Student: Which surface of the target does this nanobody cover? The target is an IraD/Gp25-like domain-containing protein from Trinickia.

Target sequence: MLVDNDFLGRGWSFPIGLSTSGRLRWSTGEEKIRQSILIILRTVPGERVLMPTFGCRLGELVFAPDSNATRALAQAYVNEALRLWEPRIEPPAVTVDVDPKAPNVLQIAIDYVVRTTNRAGNLVYPFYLK

Starting nanobody: DVQLQASGGGSVQAGGSLRLSCVASQNISDFRTLGWYRQVPGSQRERVALINKTWIEYAGSVEGRFTISRDNAKNSIYLQMNNLKPEDSAVYYCRAVGSFAYWGQGTQVTVSS

The two are predicted to dock like this:
């Protein structure tokens, strides 16, 4: 089974066993980038024994009040983490808002461009306070 | 292919104003993010201003002096630059990001002291 995932540059290959359905994985690398972003944001530094600096400092804000300062820190922490751990994207545009109907949730919007394909991606990551 | 045509650059004395325009070859409502970047020779392009449907972001060095705007009817984005400083001298590029990212050709802004 061969996977069409060489775009990640990992060098692993599977035997040829392509689906006869013709399922294309053109977005496999982009899906993996999206998954990588989510994993980075959810991982607390120190959580991975072999990579103790991996992750995002968002967890430091879990007991912080919803304030402009907290939102600025969230933006800074997300930018820092993605710059360090997701080199396949250009520096993203990160905005942090609060839905008035859910004031304990920071809605973190991330707009990014994949360097190798020049394709844009976006996602919204909810971060729950307290 | 999307084409972006930037214009409005020129020379101005410090304290002056310029308005940059960028016209897109397709509806700018098709793009998620529009913006202006600038580059001084020998440096990387730096982000100056971004606009999408829900937010606007400025670089700290231009906040309060520069205003980005869009006009969907004219397929255009603008950068109004007030109180210009010599440090603002650069080639300015517009950018549109939809499914892909596109750059315009640059327009030179020169601010003399």
């Amino acid at each position: 089974m061969l996977v069409d995932n060489d775009f990640l540059g990992r060098g692993w290959s599977f035997p040829i066993g392509l689906s006869t359905s013709g399922r294309l994985r053109w977005s496999t690398g982009e899906e993996k980038i999206r998954q990588s972003i989510l994993i980075i944001l959810r991982t607390v530094p120190g959580e991975r024994v072999l990579m103790p600096t991996f992750g995002c400092r968002l967890g430091e804000l879990v007991f912080a009040p919803d304030s402009n300062a907290t939102r600025a820190l969230a933006q800074a922490y997300v930018n820092e983490a993605l710059r360090l751990w997701e080199p396949r994207i250009e520096p993203p545009a990160v905005t942090v808002d609060v839905d008035p109907k859910a004031p304990n949730v920071l809605q973190i919007a991330i707009d990014y461009v994949v360097r190798t394909t020049n394709r844009a991606g976006n996602l919204v990551y909810p971060f729950y306070l307290k | 292919d999307v084409q972006l045509q930037a214009s409005g650059g020129g020379s101005v004395q410090a304290g002056g104003s310029l308005r940059l325009s960028c016209v897109a070859s397709q509806n700018i409502s098709d793009f998620r993010t529009l913006g202006w970047y600038r580059q001084v020779p020998g440096s990387q392009r730096e982000r100056v201003a971004l606009i999408n449907k829900t937010w606007i972001e400025y670089a700290g060095s231009v906040e309060g002096r520069f205003t980005i705007s869009r006009d969907n009817a004219k397929n255009s984005i603008y950068l109004q630059m007030n109180n210009l400083k010599p440090e603002d001298s650069a080639v300015y590029y517009c950018r549109a990001v939809g499914s892909f990212a596109y750059w315009g050709q640059g327009t030179q802004v020169t601010v003399s002291s």

Tutor: It covers mainly strands and their adjoining loops, around target residues E90 to T95 and D111 to N122. Numbering is sequential along each chain, not by an antibody scheme. All structures and binding effects here are computed rather than measured, so they may be mistaken.

Student: In the binder's CDR3, A101 rests against target V113 and hydrogen-bonds through its backbone to target N118. Might the A101T variant be expected to bind more poorly?

Tutor: Yes, far poorer binding is expected, and no reliable binding pose emerges. Threonine's branched side chain may crowd a spot where the two backbones come close.

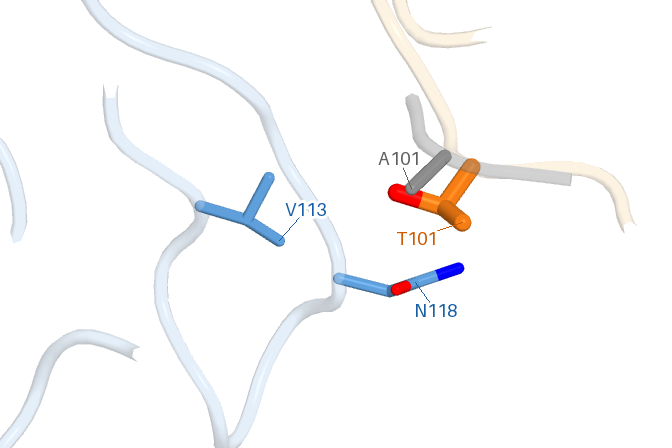
A101T laid onto the earlier design's pose, with the old side chain gray, the new one orange, and target V113 and N118 blue. Throughout, dashed lines are the polar contacts of just the one model drawn; the text counts only contacts that most of the models share.

Student: Take that same alanine beside target V113 and N118, and sort A101S into one of three bins: stronger binder, weaker binder, or no change.

Tutor: A much weaker binder is predicted, again without a dependable pose. Even an added hydroxyl seems too bulky or too polar here, so alanine stays.

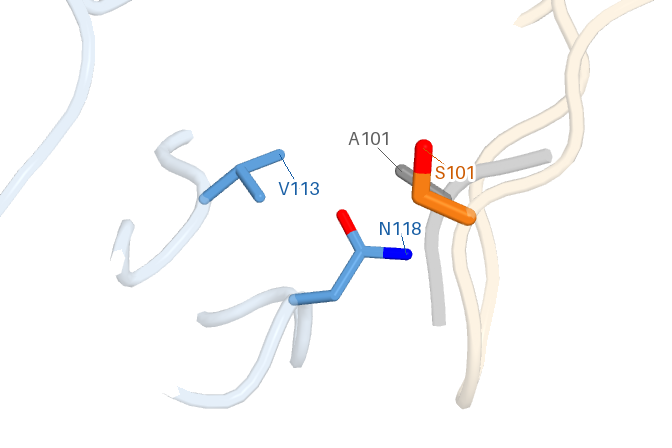
A101S laid onto the earlier design's pose, beside target V113 and N118.

Student: Next door in the binder, F100 lies against target R119. How is binding affected by F100I?

Tutor: Positively, in the prediction, so F100I joins the baseline, our best design so far. I100 touches both N118 and R119, perhaps because a compact, branched side chain fits better than a ring. Elsewhere, binder L50 meets target A93, and binder N52 and E57 hydrogen-bond to target T95 and Q75, respectively. Binder R32 loses its packing against target D111, and binder W55 leaves A93, so the benefit may not be purely local.

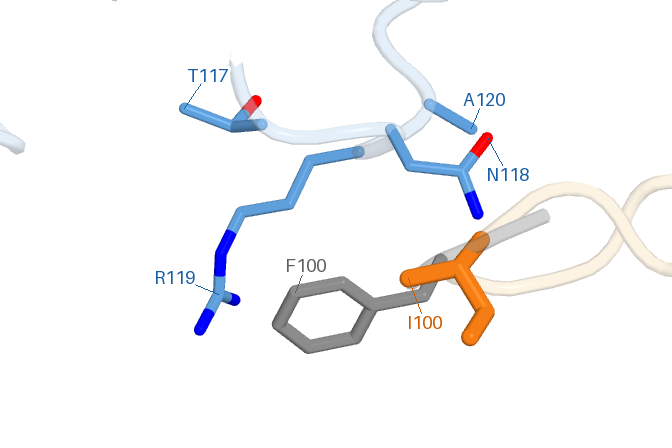
F100I with target T117, N118, R119 and A120.

Student: So E57, in the binder's CDR2, now hydrogen-bonds to Q75 on a target helix. Is the E57I variant worse at binding than the baseline?

Tutor: Yes, it is predicted to be far worse, with no convincing placement on the target. Isoleucine's side chain cannot form hydrogen bonds, which suggests this position needs a polar tip.

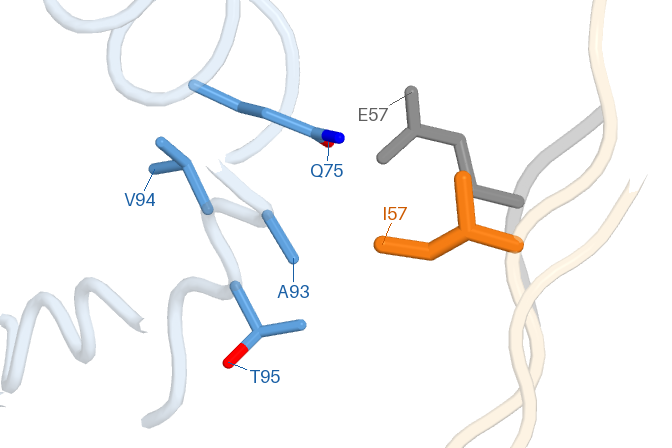
E57I with target Q75, A93, V94 and T95.

Student: Binder R95, in CDR3, forms a salt bridge with target E90. Might R95K be expected to weaken binding?

Tutor: Yes, binding should be much poorer, and the pose becomes uncertain. Lysine keeps the positive charge, so arginine's longer reach or its broad, hydrogen-bonding guanidinium group probably matters.

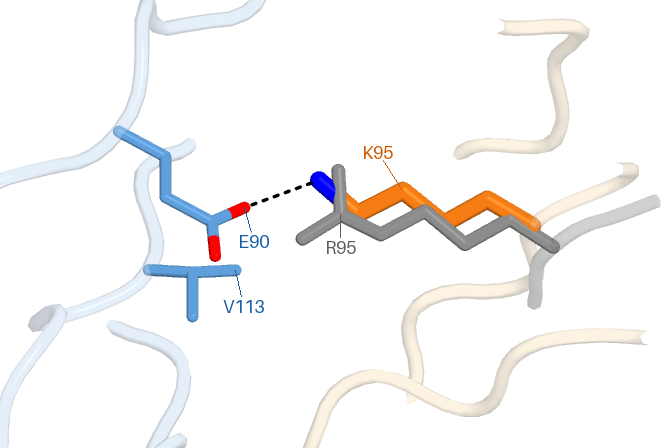
R95K with target E90 and V113.

Student: In CDR1, binder R32 makes a salt bridge with target D111 and leans on target N122. Where does R32N belong: stronger, weaker, or no change?

Tutor: Weaker, by a large predicted margin. No trustworthy complex comes out, plausibly because short, neutral asparagine cannot replace the salt bridge.

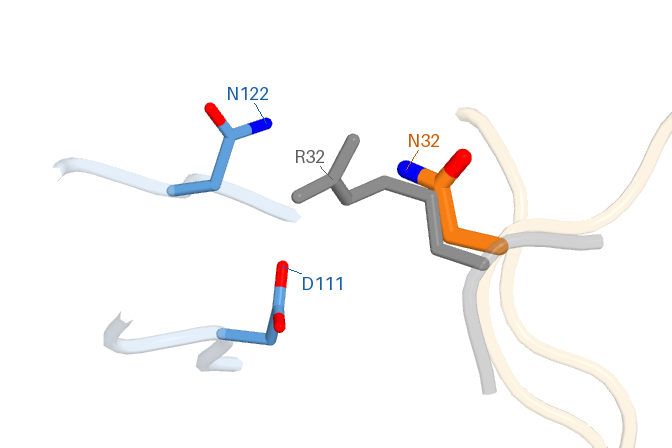
R32N with target D111 and N122.

Student: Binder V97, in CDR3, sits against target V113. What does V97I do to binding?

Tutor: It improves predicted binding and enters the baseline alongside F100I. I97 still touches V113, and its extra carbon may fill that hydrophobic contact more fully. Binder W55 regains target A93, while the contacts that binder L50, N52 and E57 gain with F100I disappear, so those particular interactions look dispensable.

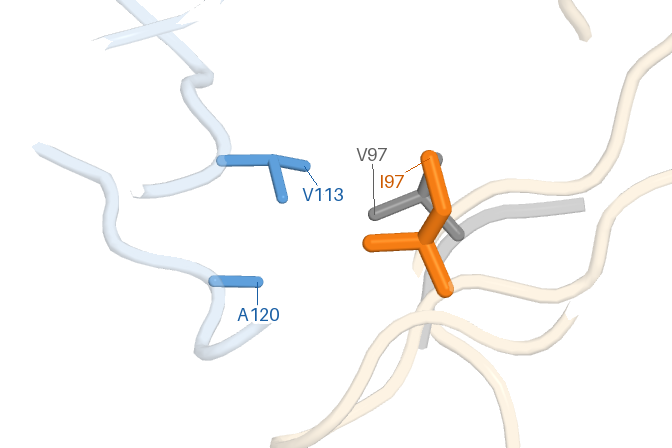
V97I with target V113 and A120.

Student: Binder S99, also in CDR3, pairs backbone to backbone with target A120. Is the S99E variant a worse binder than the baseline?

Tutor: No, they are predicted to be comparable, so serine stays. E99 keeps the backbone hydrogen bond and adds packing and a salt bridge with target R119. The cost of pulling water away from those charges may cancel the gain.

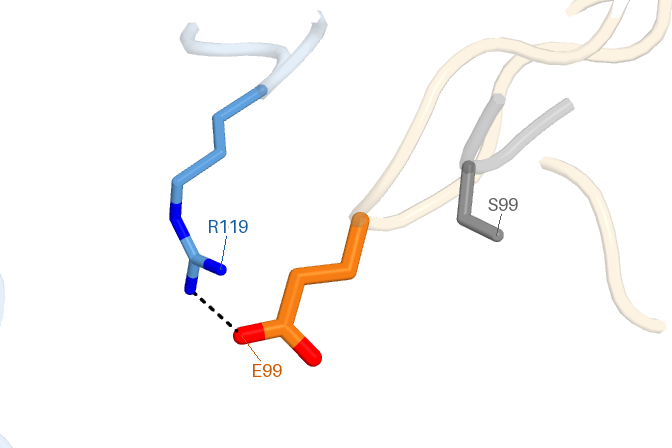
S99E with target R119.

Student: In this baseline, binder I100 rests on target R119. Would you expect the I100A variant to bind more poorly?

Tutor: Yes, far poorer binding is expected, with no well-defined pose. Alanine is probably too small to preserve the packing that phenylalanine and isoleucine both supply.

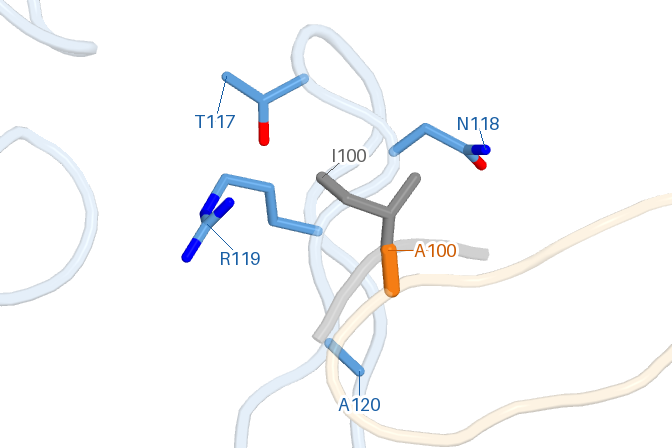
I100A with target T117, N118, R119 and A120.

Student: W55, in the binder's CDR2, currently lies across target A93, T95 and D111. Which bin does W55Y fall into: stronger, weaker, or no change?

Tutor: No real change is predicted, and tryptophan stays. Y55 still covers A93 and T95, and it hydrogen-bonds to D111 instead of packing against it. That appears to be an even trade.

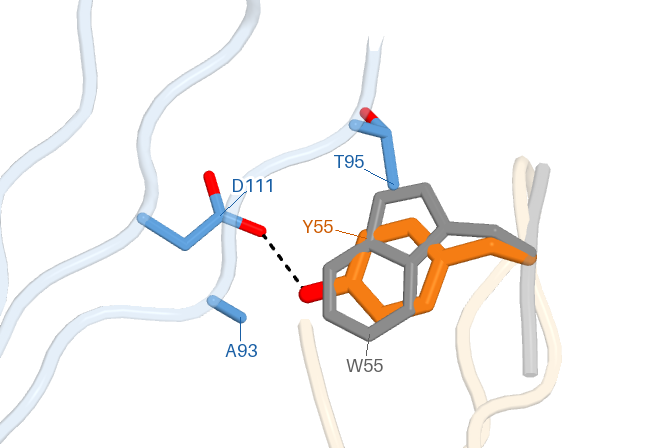
W55Y with target A93, T95 and D111.

Student: Binder A101 still touches target V113 and pairs with the backbone of target N118. How is binding affected by A101I?

Tutor: Very negatively, according to the prediction, which finds no reliable pose. Isoleucine is nonpolar, so polarity alone cannot account for the losses at this position. A lack of room would explain threonine, serine and isoleucine alike.

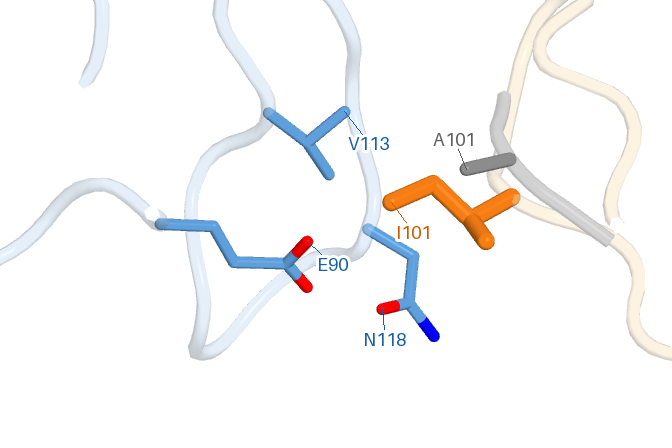
A101I laid onto the earlier design's pose, beside target E90, V113 and N118.

Student: Binder R32 retains its salt bridge to target D111 and its contact with target N122. Is the R32Y variant worse at binding than the baseline?

Tutor: Yes, much worse as modelled, and its position on the target is unresolved. Tyrosine offers bulk and a hydroxyl, but apparently neither substitutes for a positive charge.

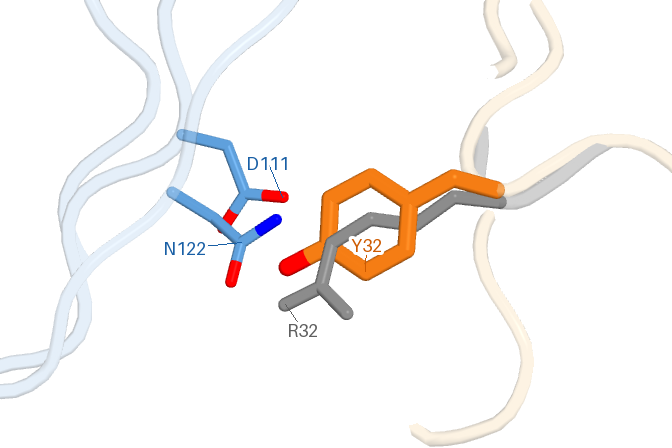
R32Y laid onto the earlier design's pose, beside target D111 and N122.

Student: For that same arginine facing D111 and N122, might the mutation R32K be expected to give poorer binding?

Tutor: Yes, poorer binding is expected, though the drop is smaller than with asparagine or tyrosine. K32 keeps the D111 salt bridge but loses the N122 contact. Charge seems to preserve the pose, with arginine's shape adding useful packing, so R32 stays.

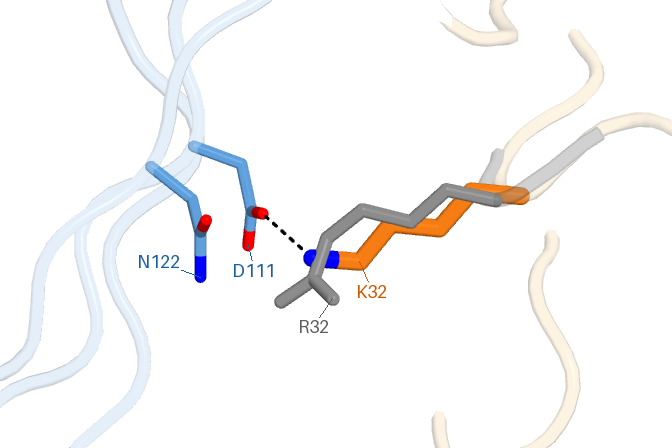
R32K with target D111 and N122.

Student: Return to binder W55, over target A93, T95 and D111. Would you sort W55F as stronger, weaker, or unchanged?

Tutor: About unchanged in predicted binding, so the baseline keeps tryptophan. F55 covers A93 and T95 without touching D111. All three aromatic residues reach A93 and T95, suggesting that a D111 contact from this position adds little.

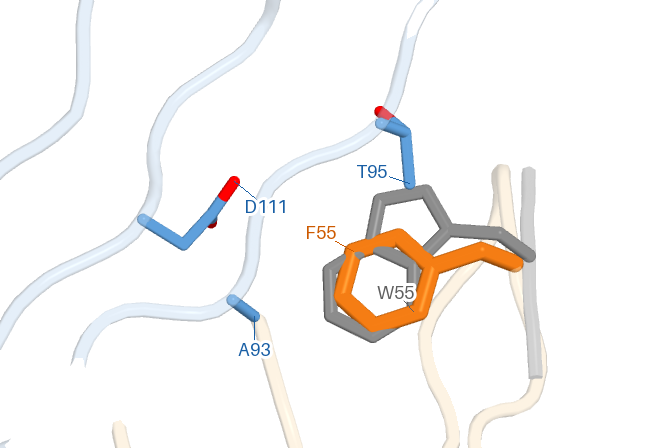
W55F with target A93, T95 and D111.

Student: In the current baseline, binder E57 only grazes target A93 and V94. How does binding respond to E57Q?

Tutor: Positively, by prediction, and the mutation is carried forward. Q57 hydrogen-bonds to the backbone of target V94. Glutamine keeps the polar tip that isoleucine lacks and, unlike charged glutamate, can donate a hydrogen bond, which may suit this strand better.

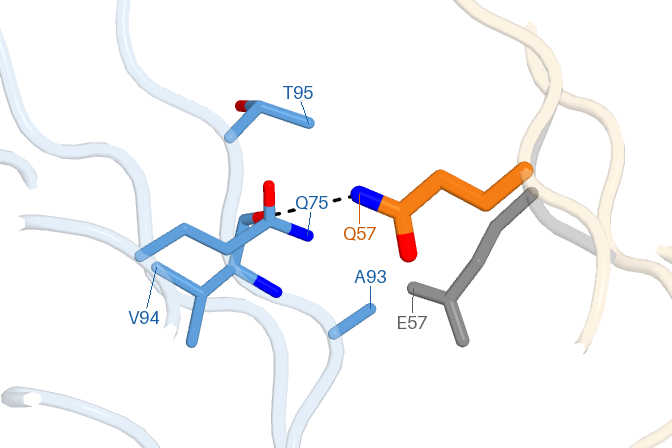
E57Q with target Q75, A93, V94 and T95.

Student: Which design comes out best across the trials?

Tutor: The one carrying E57Q, V97I and F100I. It is predicted to bind far better than the starting nanobody, and its interface is modelled with confidence.

Its sequence: DVQLQASGGGSVQAGGSLRLSCVASQNISDFRTLGWYRQVPGSQRERVALINKTWIQYAGSVEGRFTISRDNAKNSIYLQMNNLKPEDSAVYYCRAIGSIAYWGQGTQVTVSS

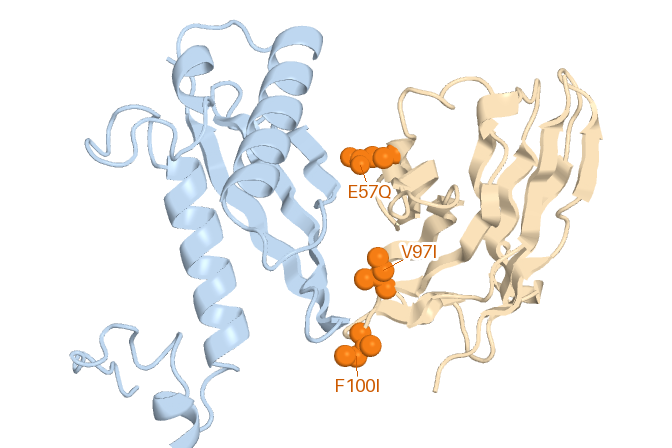
The whole final complex, with the target pale blue, the binder pale orange, and the side chains that differ from the start as orange spheres.

Student: So what does this target want from a binder?

Tutor: The predictions favor arginines at binder positions 32 and 95, facing target D111 and E90. They also favor a CDR3 that pairs its backbone with target A120 and N118 through binder S99 and A101. Around that pairing, isoleucine suits position 97 against target V113, and position 100 against target N118 and R119.

In CDR2, they favor glutamine at 57 for the backbone of target V94, and accept tryptophan, tyrosine or phenylalanine at 55 over target A93 and T95. The binder's framework R47 hydrogen-bonds to the backbone of target P91 and P92, though no trial tests its importance.

On these predictions, avoid anything larger than alanine at 101, a very small side chain at 100, a nonpolar one at 57, and replacing either R32 or R95, even with lysine. An extra salt bridge from position 99 brings no clear gain.